The target is an archaeal acyltransferase, possibly a single domain of it: MVEDNVIIGGGVIILPDITIKENSVIAAGSIVTKDVPSDTVVSGFPAKFMMTRKEYEAKKKLFIESKQHKRNKP

The starting nanobody, numbered sequentially like the target: QVQLVESGGGLVQAGGSLRLSCAASGFIFGGAQMYWYRQAPGKEREWVAAIDWERGDPRYADSVKGRFTISRDNAKNTVYLQMNSLKPEDTAVYYCNVDQWGGGLPLASYWGQGTQVTVSA

Structure prediction before any mutation:
């Protein structure tokens, strides 16, 4: 089961009978062996907690997102 | 694997300055982002400053703007945090964090063990 607003990177393997809860992120190349909690980023083999979804979005906005993220960050 | 070692923490009076260093060993990709976080006792860890590996473009939390300066030395794989006009509320353990990114996704995240900064009134 994959819930809403989930991001799954390339090459991810998800074992059967696993729920990927809402707003989670699975980094590329991960093997998911247990349910993924909502609002988390997981990575690895086996996939483990890396950061919260909130931290991921904040970090993405600092450098990864488009031109509007200069020096006006909150 | 990347290892991070912070140094430069200590005890300083309010209004004083400290310079923190974070030496990174291991392989860092061009998409890396380097961060300083801090955590005071009983509080959640909070972001302080960030700098990207390639461009050296700095970012700061509102609480430290104008007082703290993040910089890096590419040749030494080292990130610095110059902390001026220190206040008692800056007291915390300061952590260095390096994330490696690819295709808009975090690939790896590394943390140092932290260095204590104590600012007395």
């Amino acid at each position: 089961m994959v819930e809403d607003n989930v991001i799954i990177g390339g090459g991810v393997i998800i074992l059967p009978d696993i729920t990927i809860k809402e707003n989670s992120v699975i980094a590329a190349g991960s093997i998911v062996t247990k349910d993924v909690p909502s609002d988390t980023v997981v990575s690895g083999f086996p996939a483990k907690f890396m950061m919260t979804r909130k931290e991921y979005e904040a970090k993405k906005k600092l450098f990864i997102e488009s031109k509007q993220h200069k020096r006006n960050k909150p | 694997q990347v290892q991070l070692v912070e140094s430069g923490g200590g005890l300083v009076q309010a209004g004083g300055s400290l310079r923190l260093s974070c030496a990174a060993s291991g392989f860092i990709f061009g998409g890396a982002q380097m961060y300083w976080y801090r955590q005071a006792p009983g509080k959640e860890r909070e972001w302080v400053a960030a700098i990207d590996w390639e461009r050296g473009d700095p970012r700061y939390a509102d609480s430290v703007k104008g007082r703290f300066t993040i910089s890096r030395d590419n040749a030494k794989n080292t990130v610095y945090l110059q902390m001026n006009s220190l206040k008692p509320e800056d007291t915390a353990v300061y952590y260095c964090n390096v994330d490696q990114w690819g295709g808009g996704l975090p690939l790896a995240s590394y943390w140092g063990q932290g260095t204590q900064v104590t600012v007395s009134a």

All structures and effects described here are computed predictions, untested by experiment.

## Round 1

What happens if the nanobody takes Q to I at position 33 in CDR1 and D to H at position 52 in CDR2? Predicted binding is essentially unchanged. Both positions rest against target F63 before and after, while binder R59 stops packing against target L62. The starting design remains the template, the best design so far.

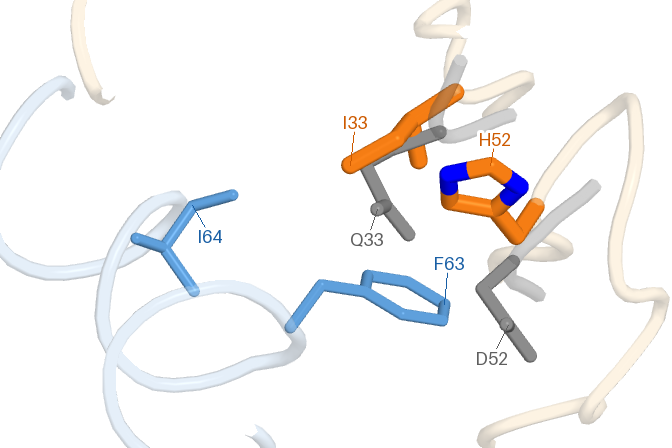
Q to I at position 33 and D to H at position 52, old side chains gray and new orange, with target F63 and I64 in blue. The close-ups each come from a single predicted structure, whose polar contacts are dashed; the description keeps to bonds found in a majority of the models.

## Round 2

How does CDR3 respond to L to A at position 107 and S to R at position 109? Predicted affinity decreases. In the template, L107 grazes target S43 and M50, and S109 lies against M50. A long, charged arginine may suit that methionine poorly, but the variant cannot be placed reliably, so this is conjecture.

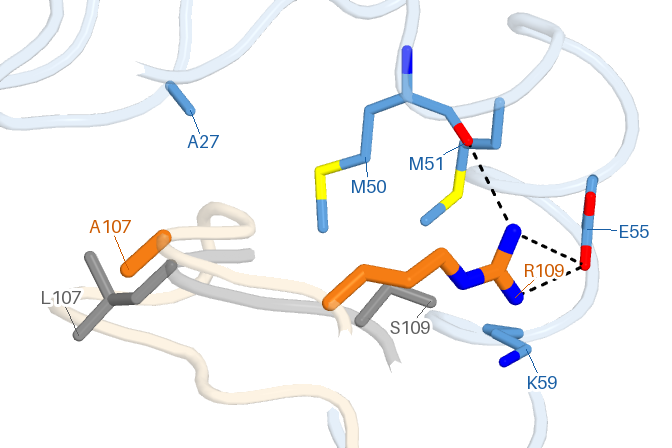
L to A at position 107 and S to R at position 109, with target M50 and M51.

## Round 3

What about R to Y at position 59 in CDR2, with S to Q at position 109? This variant is predicted to bind worse. Binder R59 normally hydrogen-bonds to the backbone of target L62 and leans on L62 and F63, while S109 meets target M50. The new binding geometry is uncertain, and either mutation could be responsible.

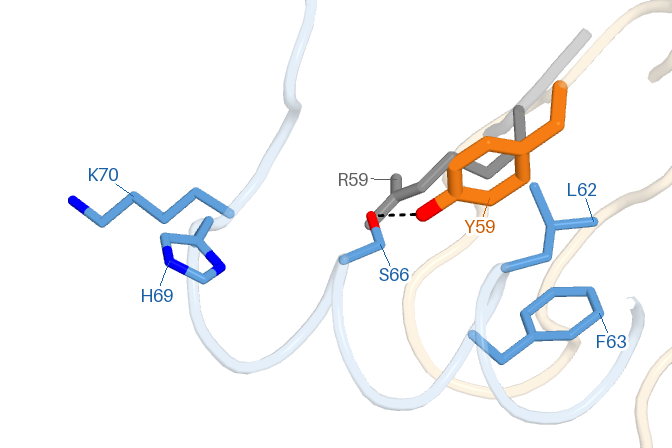
R to Y at position 59, with target L62, F63 and S66.

## Round 4

What follows from W to T at position 101 and P to G at position 106, both in CDR3? Predicted binding is greatly reduced. The tryptophan covers target Y56, K59, K60 and I64, and the proline sits against M50, M51 and Y56. No dependable arrangement emerges for the variant, but removing both rings probably sacrifices much buried surface.

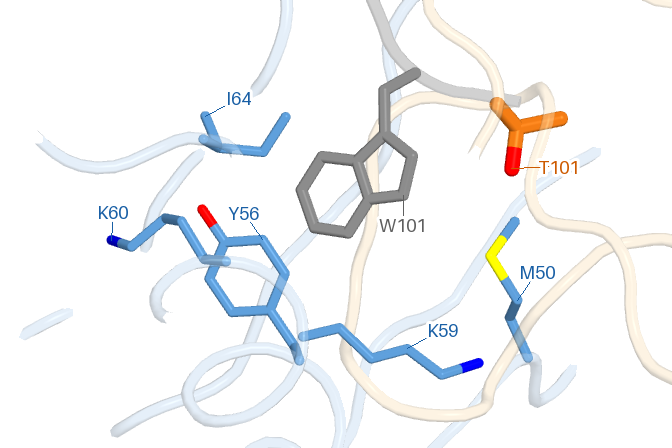
W to T at position 101, overlaid on the template's pose, with target Y56, K59 and K60.

## Round 5

And D to Y at position 57 in CDR2, with D to T at position 99 in CDR3? Predicted affinity increases sharply. Where D57 only brushes target F63, Y57 lies against S66 and H69 on the target's helix. T99 replaces a salt bridge to target K59 with a hydrogen bond.

The nanobody also shifts: its W101 reaches target F63, its A50 and D52 leave that ring, and its R45 loses a salt bridge to target E55. The added aromatic packing plausibly helps, though neither mutation is tested alone. Both enter the template.

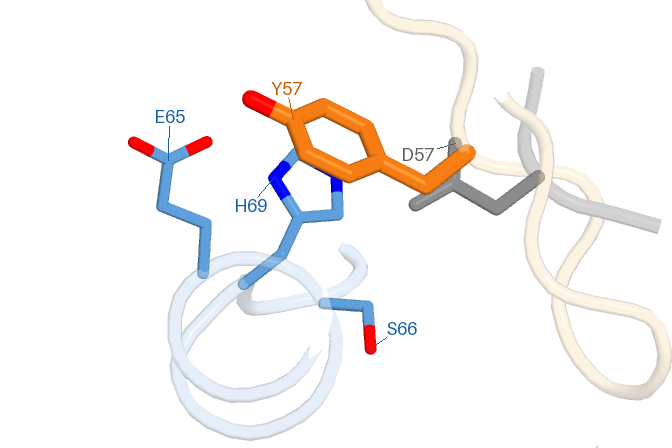
D to Y at position 57, with target E65, S66 and H69.

## Round 6

Does Q to L at position 33, with E to D at position 54 in CDR2, make a difference? Predicted affinity holds about level, and the template stays. Leucine keeps target F63 and trades a hydrogen bond to S66 for contact with L62. Binder position 54 has no lasting partner either way, and gains and losses elsewhere may cancel.

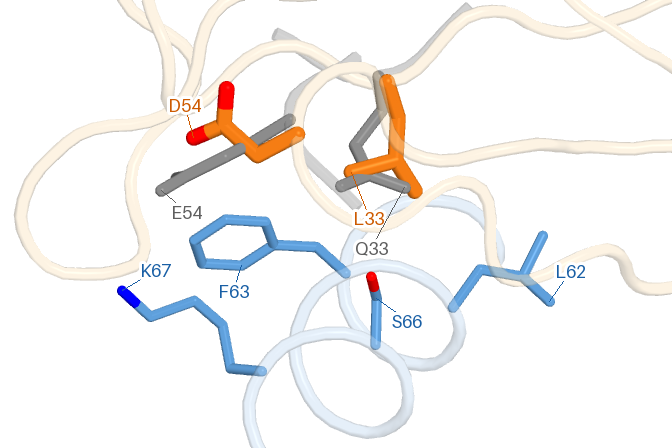
Q to L at position 33 and E to D at position 54, with target L62, F63 and S66.

## Round 7

What comes of Y to K at position 57 with P to G at position 106? The pair is expected to reduce affinity greatly. Lysine gives up the tyrosine's hold on target S66 and H69, and glycine leaves target M50, M51 and Y56. Binder L105 finds target G9 and A28, apparently too little compensation for two vacated patches.

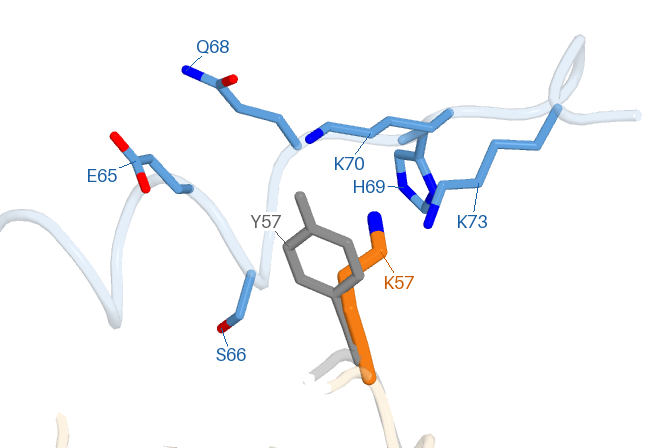
Y to K at position 57, with target S66, H69 and K70.

## Round 8

How do Y to H at position 35 in CDR1 and S to A at position 109 fare? The variant underperforms badly in silico. Y35 spans target K59 and L62, whereas the smaller histidine reaches only K59. Alanine preserves the contact with target M50. Reduced coverage of L62 is a possible cause, although losing the serine hydroxyl could also matter.

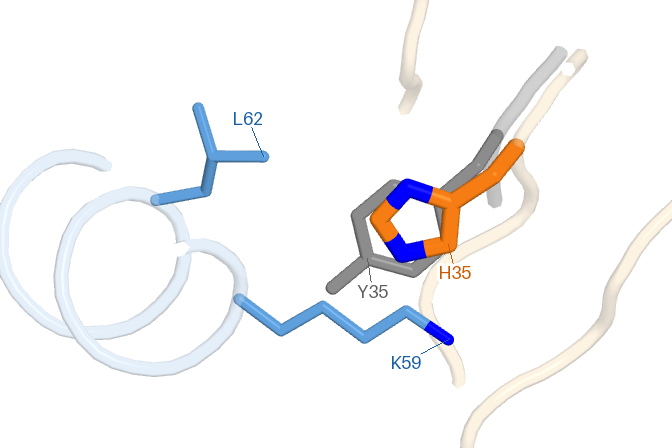
Y to H at position 35, with target K59 and L62.

## Round 9

What is the effect of G to N at position 31 in CDR1 and L to T at position 107? Predicted binding is improved. Position 31 still only skims target F63, but the backbone at 107 now hydrogen-bonds to S43 in a target strand. Binder L105 gains target I7, T99 settles against target K59, and R55 bonds to the backbone of target S66. A better seated CDR3 may explain the gain, and both mutations join the template.

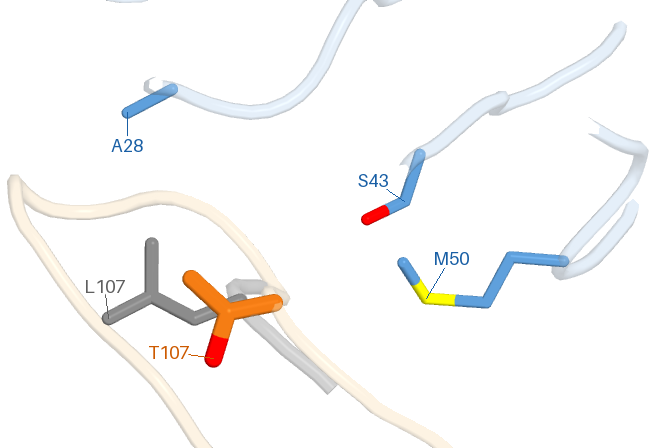
L to T at position 107, with target A28, S43 and M50.

## Round 10

What do Q to F at position 33 and R to F at position 59 bring? Predicted binding is about the same, so neither is kept. F33 extends from target F63 to L62 and S66, and F59 covers target L62, E65 and S66. That extra packing may be offset by losing the arginine's hydrogen bond and binder Y57's contact with target S66.

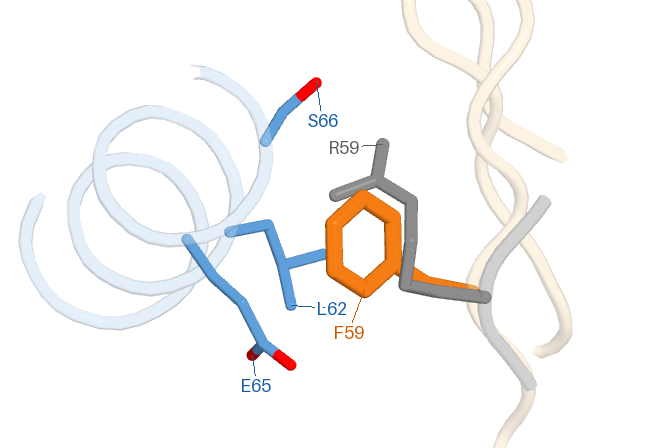
R to F at position 59, with target L62, E65 and S66.

## Round 11

What if CDR3 takes N to R at position 97 and P to G at position 106? Predicted affinity decreases steeply. N97 hydrogen-bonds to target K59, so arginine could bring like charges together, while glycine again removes the proline ring. The variant's placement is too uncertain to confirm either explanation.

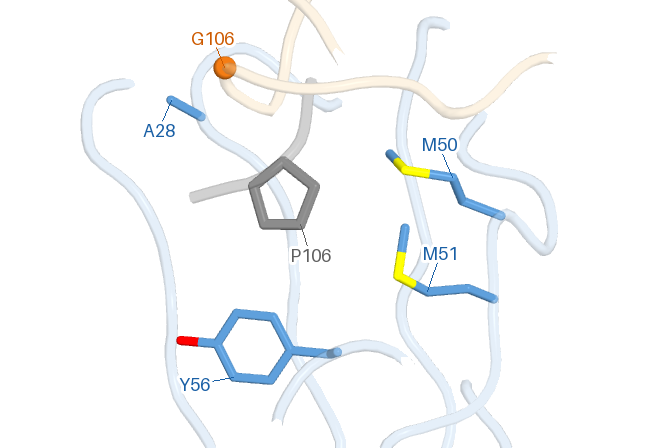
P to G at position 106, overlaid on the template's pose, with target M50, M51 and Y56.

## Round 12

How does R to F at position 59 behave alongside A to S at position 32 in CDR1? Predicted affinity hardly moves, and the template stands. Position 32 makes no persistent target contact in either form. F59 again exchanges a hydrogen bond for packing along target L62, E65 and S66, while binder R55 and Y57 lose S66, suggesting an even trade.

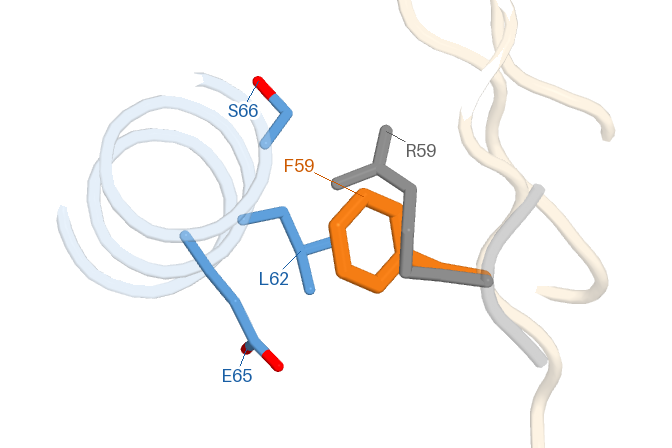
R to F at position 59, beside target L62, E65 and S66.

## Round 13

Where do G to S at position 104 and L to F at position 105 lead? The design is predicted to bind worse. The backbone of S104 bonds to target Y56, while F105 leaves Y56 and spreads over target I7, G9, V25 and A27. Binder R55 and T107 lose their hydrogen bonds, so the bulkier CDR3 may fit at the expense of other contacts.

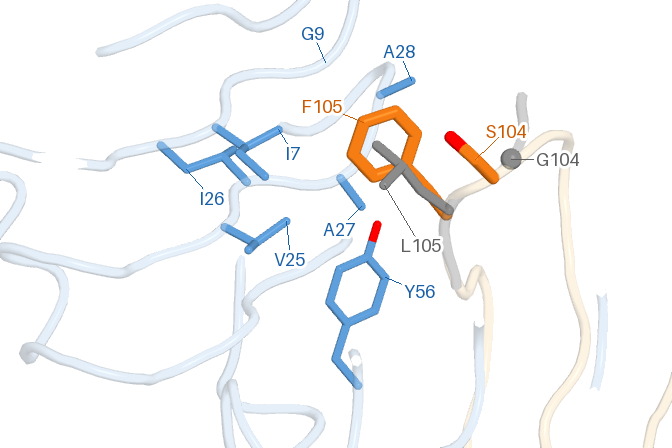
G to S at position 104 and L to F at position 105, with target I7, V25 and Y56.

## Round 14

What about R to Y at position 59, now with S to T at position 109? Predicted binding is reduced. Y59 lies along target L62, E65 and S66 and hydrogen-bonds to H69 and the S66 backbone, while T109 keeps target M50. Binder Y57 loses S66, but it does so in the neutral F59 variants too, so the contacts do not explain the decline.

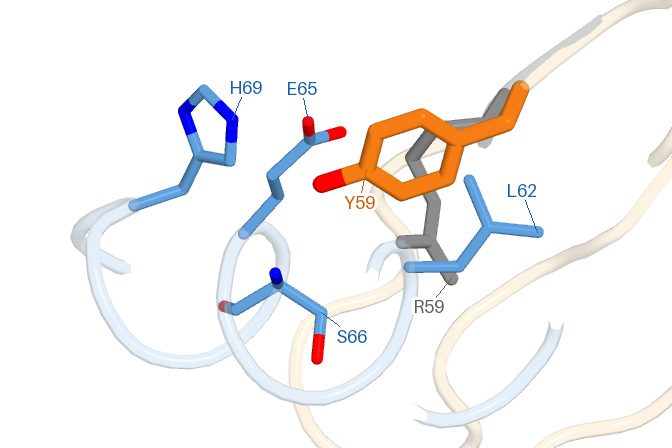
R to Y at position 59, with target L62, S66 and H69.

## Round 15

How does L to F at position 105 combine with T to L at position 107? It underperforms the template in silico. F105 again abandons target Y56 for the patch around V25, and restoring L107 removes the backbone bond to target S43. Both F105 variants share these losses, suggesting that those contacts matter more than broader hydrophobic coverage.

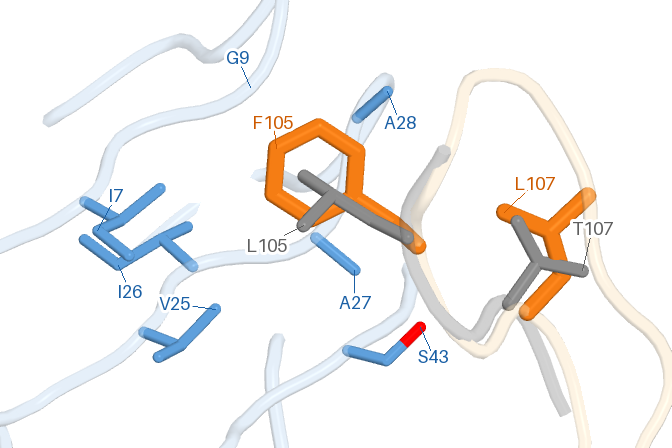
L to F at position 105 and T to L at position 107, with target I7, V25 and S43.

## Round 16

What results from Y to W at position 57 and N to F at position 97? Predicted affinity falls far below the template's. Phenylalanine cannot reproduce the asparagine's hydrogen bond to target K59, and tryptophan may fit target S66 and H69 less well than tyrosine. With no trustworthy structure for the variant, both ideas remain tentative.

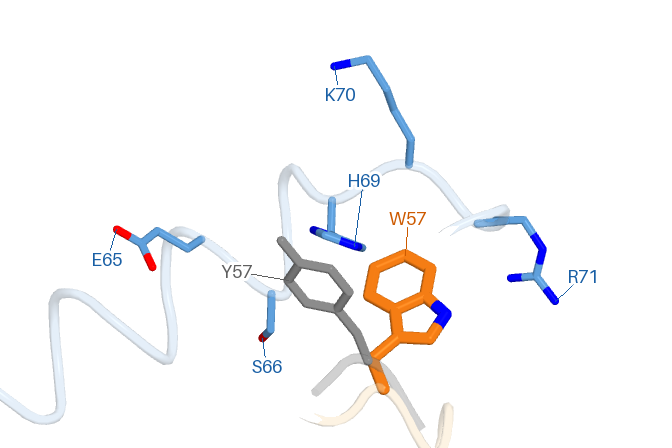
Y to W at position 57, with target S66, H69 and K70.

## Round 17

And Q to R at position 33, with R to T at position 55 in CDR2? Together they are expected to reduce affinity markedly. R33 still touches target F63, but T55 loses the bond to the target's S66 backbone. Binder Y57 also releases target H69, and W101 releases F63 as CDR2 residues move onto it. This wider rearrangement may be the cost.

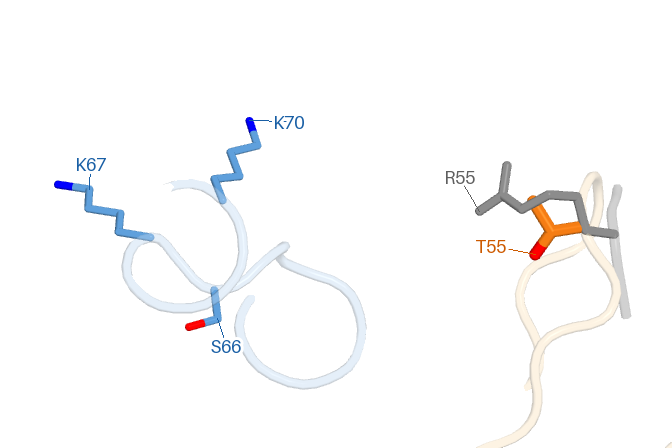
R to T at position 55, with target S66, K67 and K70.

## Round 18

What happens with W to D at position 101 and L to T at position 105? The variant is predicted to bind much worse. W101's contacts with target Y56, K59, K60 and F63 shrink to a glancing touch on F63. T105 bonds to the backbone of target A28 instead of covering I7 and Y56. Even near lysines, polar groups seem a poor substitute for this packing.

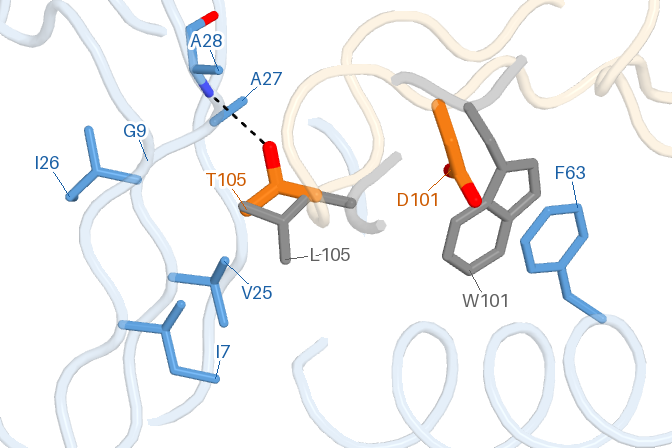
W to D at position 101 and L to T at position 105, with target I7, A28 and F63.

## Round 19

What do N to D at position 97 and L to N at position 105 do? Predicted affinity decreases. D97 turns the hydrogen bond to target K59 into a salt bridge, and N105 hydrogen-bonds to target Y56 and K60. However, the leucine's packing disappears and binder W101 loses target Y56. The new polar bonds may not repay those losses and the cost of shedding water.

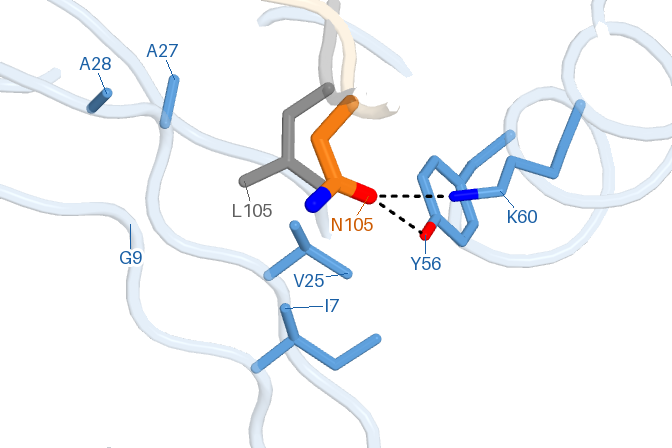
L to N at position 105, with target I7, Y56 and K60.

## What this target wants

The best design carries G to N at position 31, D to Y at position 57, D to T at position 99 and L to T at position 107. It is predicted to bind far better than the start, with moderate confidence in the modelled interface.

Its sequence: QVQLVESGGGLVQAGGSLRLSCAASGFIFGNAQMYWYRQAPGKEREWVAAIDWERGYPRYADSVKGRFTISRDNAKNTVYLQMNSLKPEDTAVYYCNVTQWGGGLPTASYWGQGTQVTVSA

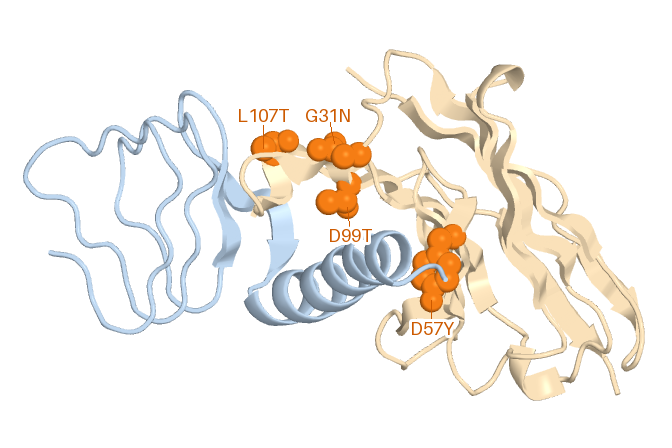
The final complex, target pale blue and binder pale orange, with side chains that differ from the start as orange spheres.

The predictions favor nonpolar packing around target Y56, supplied by binder W101, L105 and P106, with the T107 backbone bonded to target S43 and a small S109 against target M50. Around target K59, they favor neutral hydrogen-bonding residues at binder positions 97 and 99, while the rings of binder Y35, Y37 and W47 cover the K59 and L62 stretch. Farther along that helix, they favor binder Y57 against target S66 and H69, and R55 reaching the S66 backbone.

Binder position 33 tolerates hydrophobic side chains, and 59 accepts arginine or phenylalanine. Because mutations come in pairs, individual blame is uncertain, but the predictions argue against removing the rings at 57, 101 or 106, bulky residues at 97, histidine at 35, tyrosine at 59, and either polar residues or phenylalanine at 105. An extra contact or salt bridge does not by itself mean better predicted binding.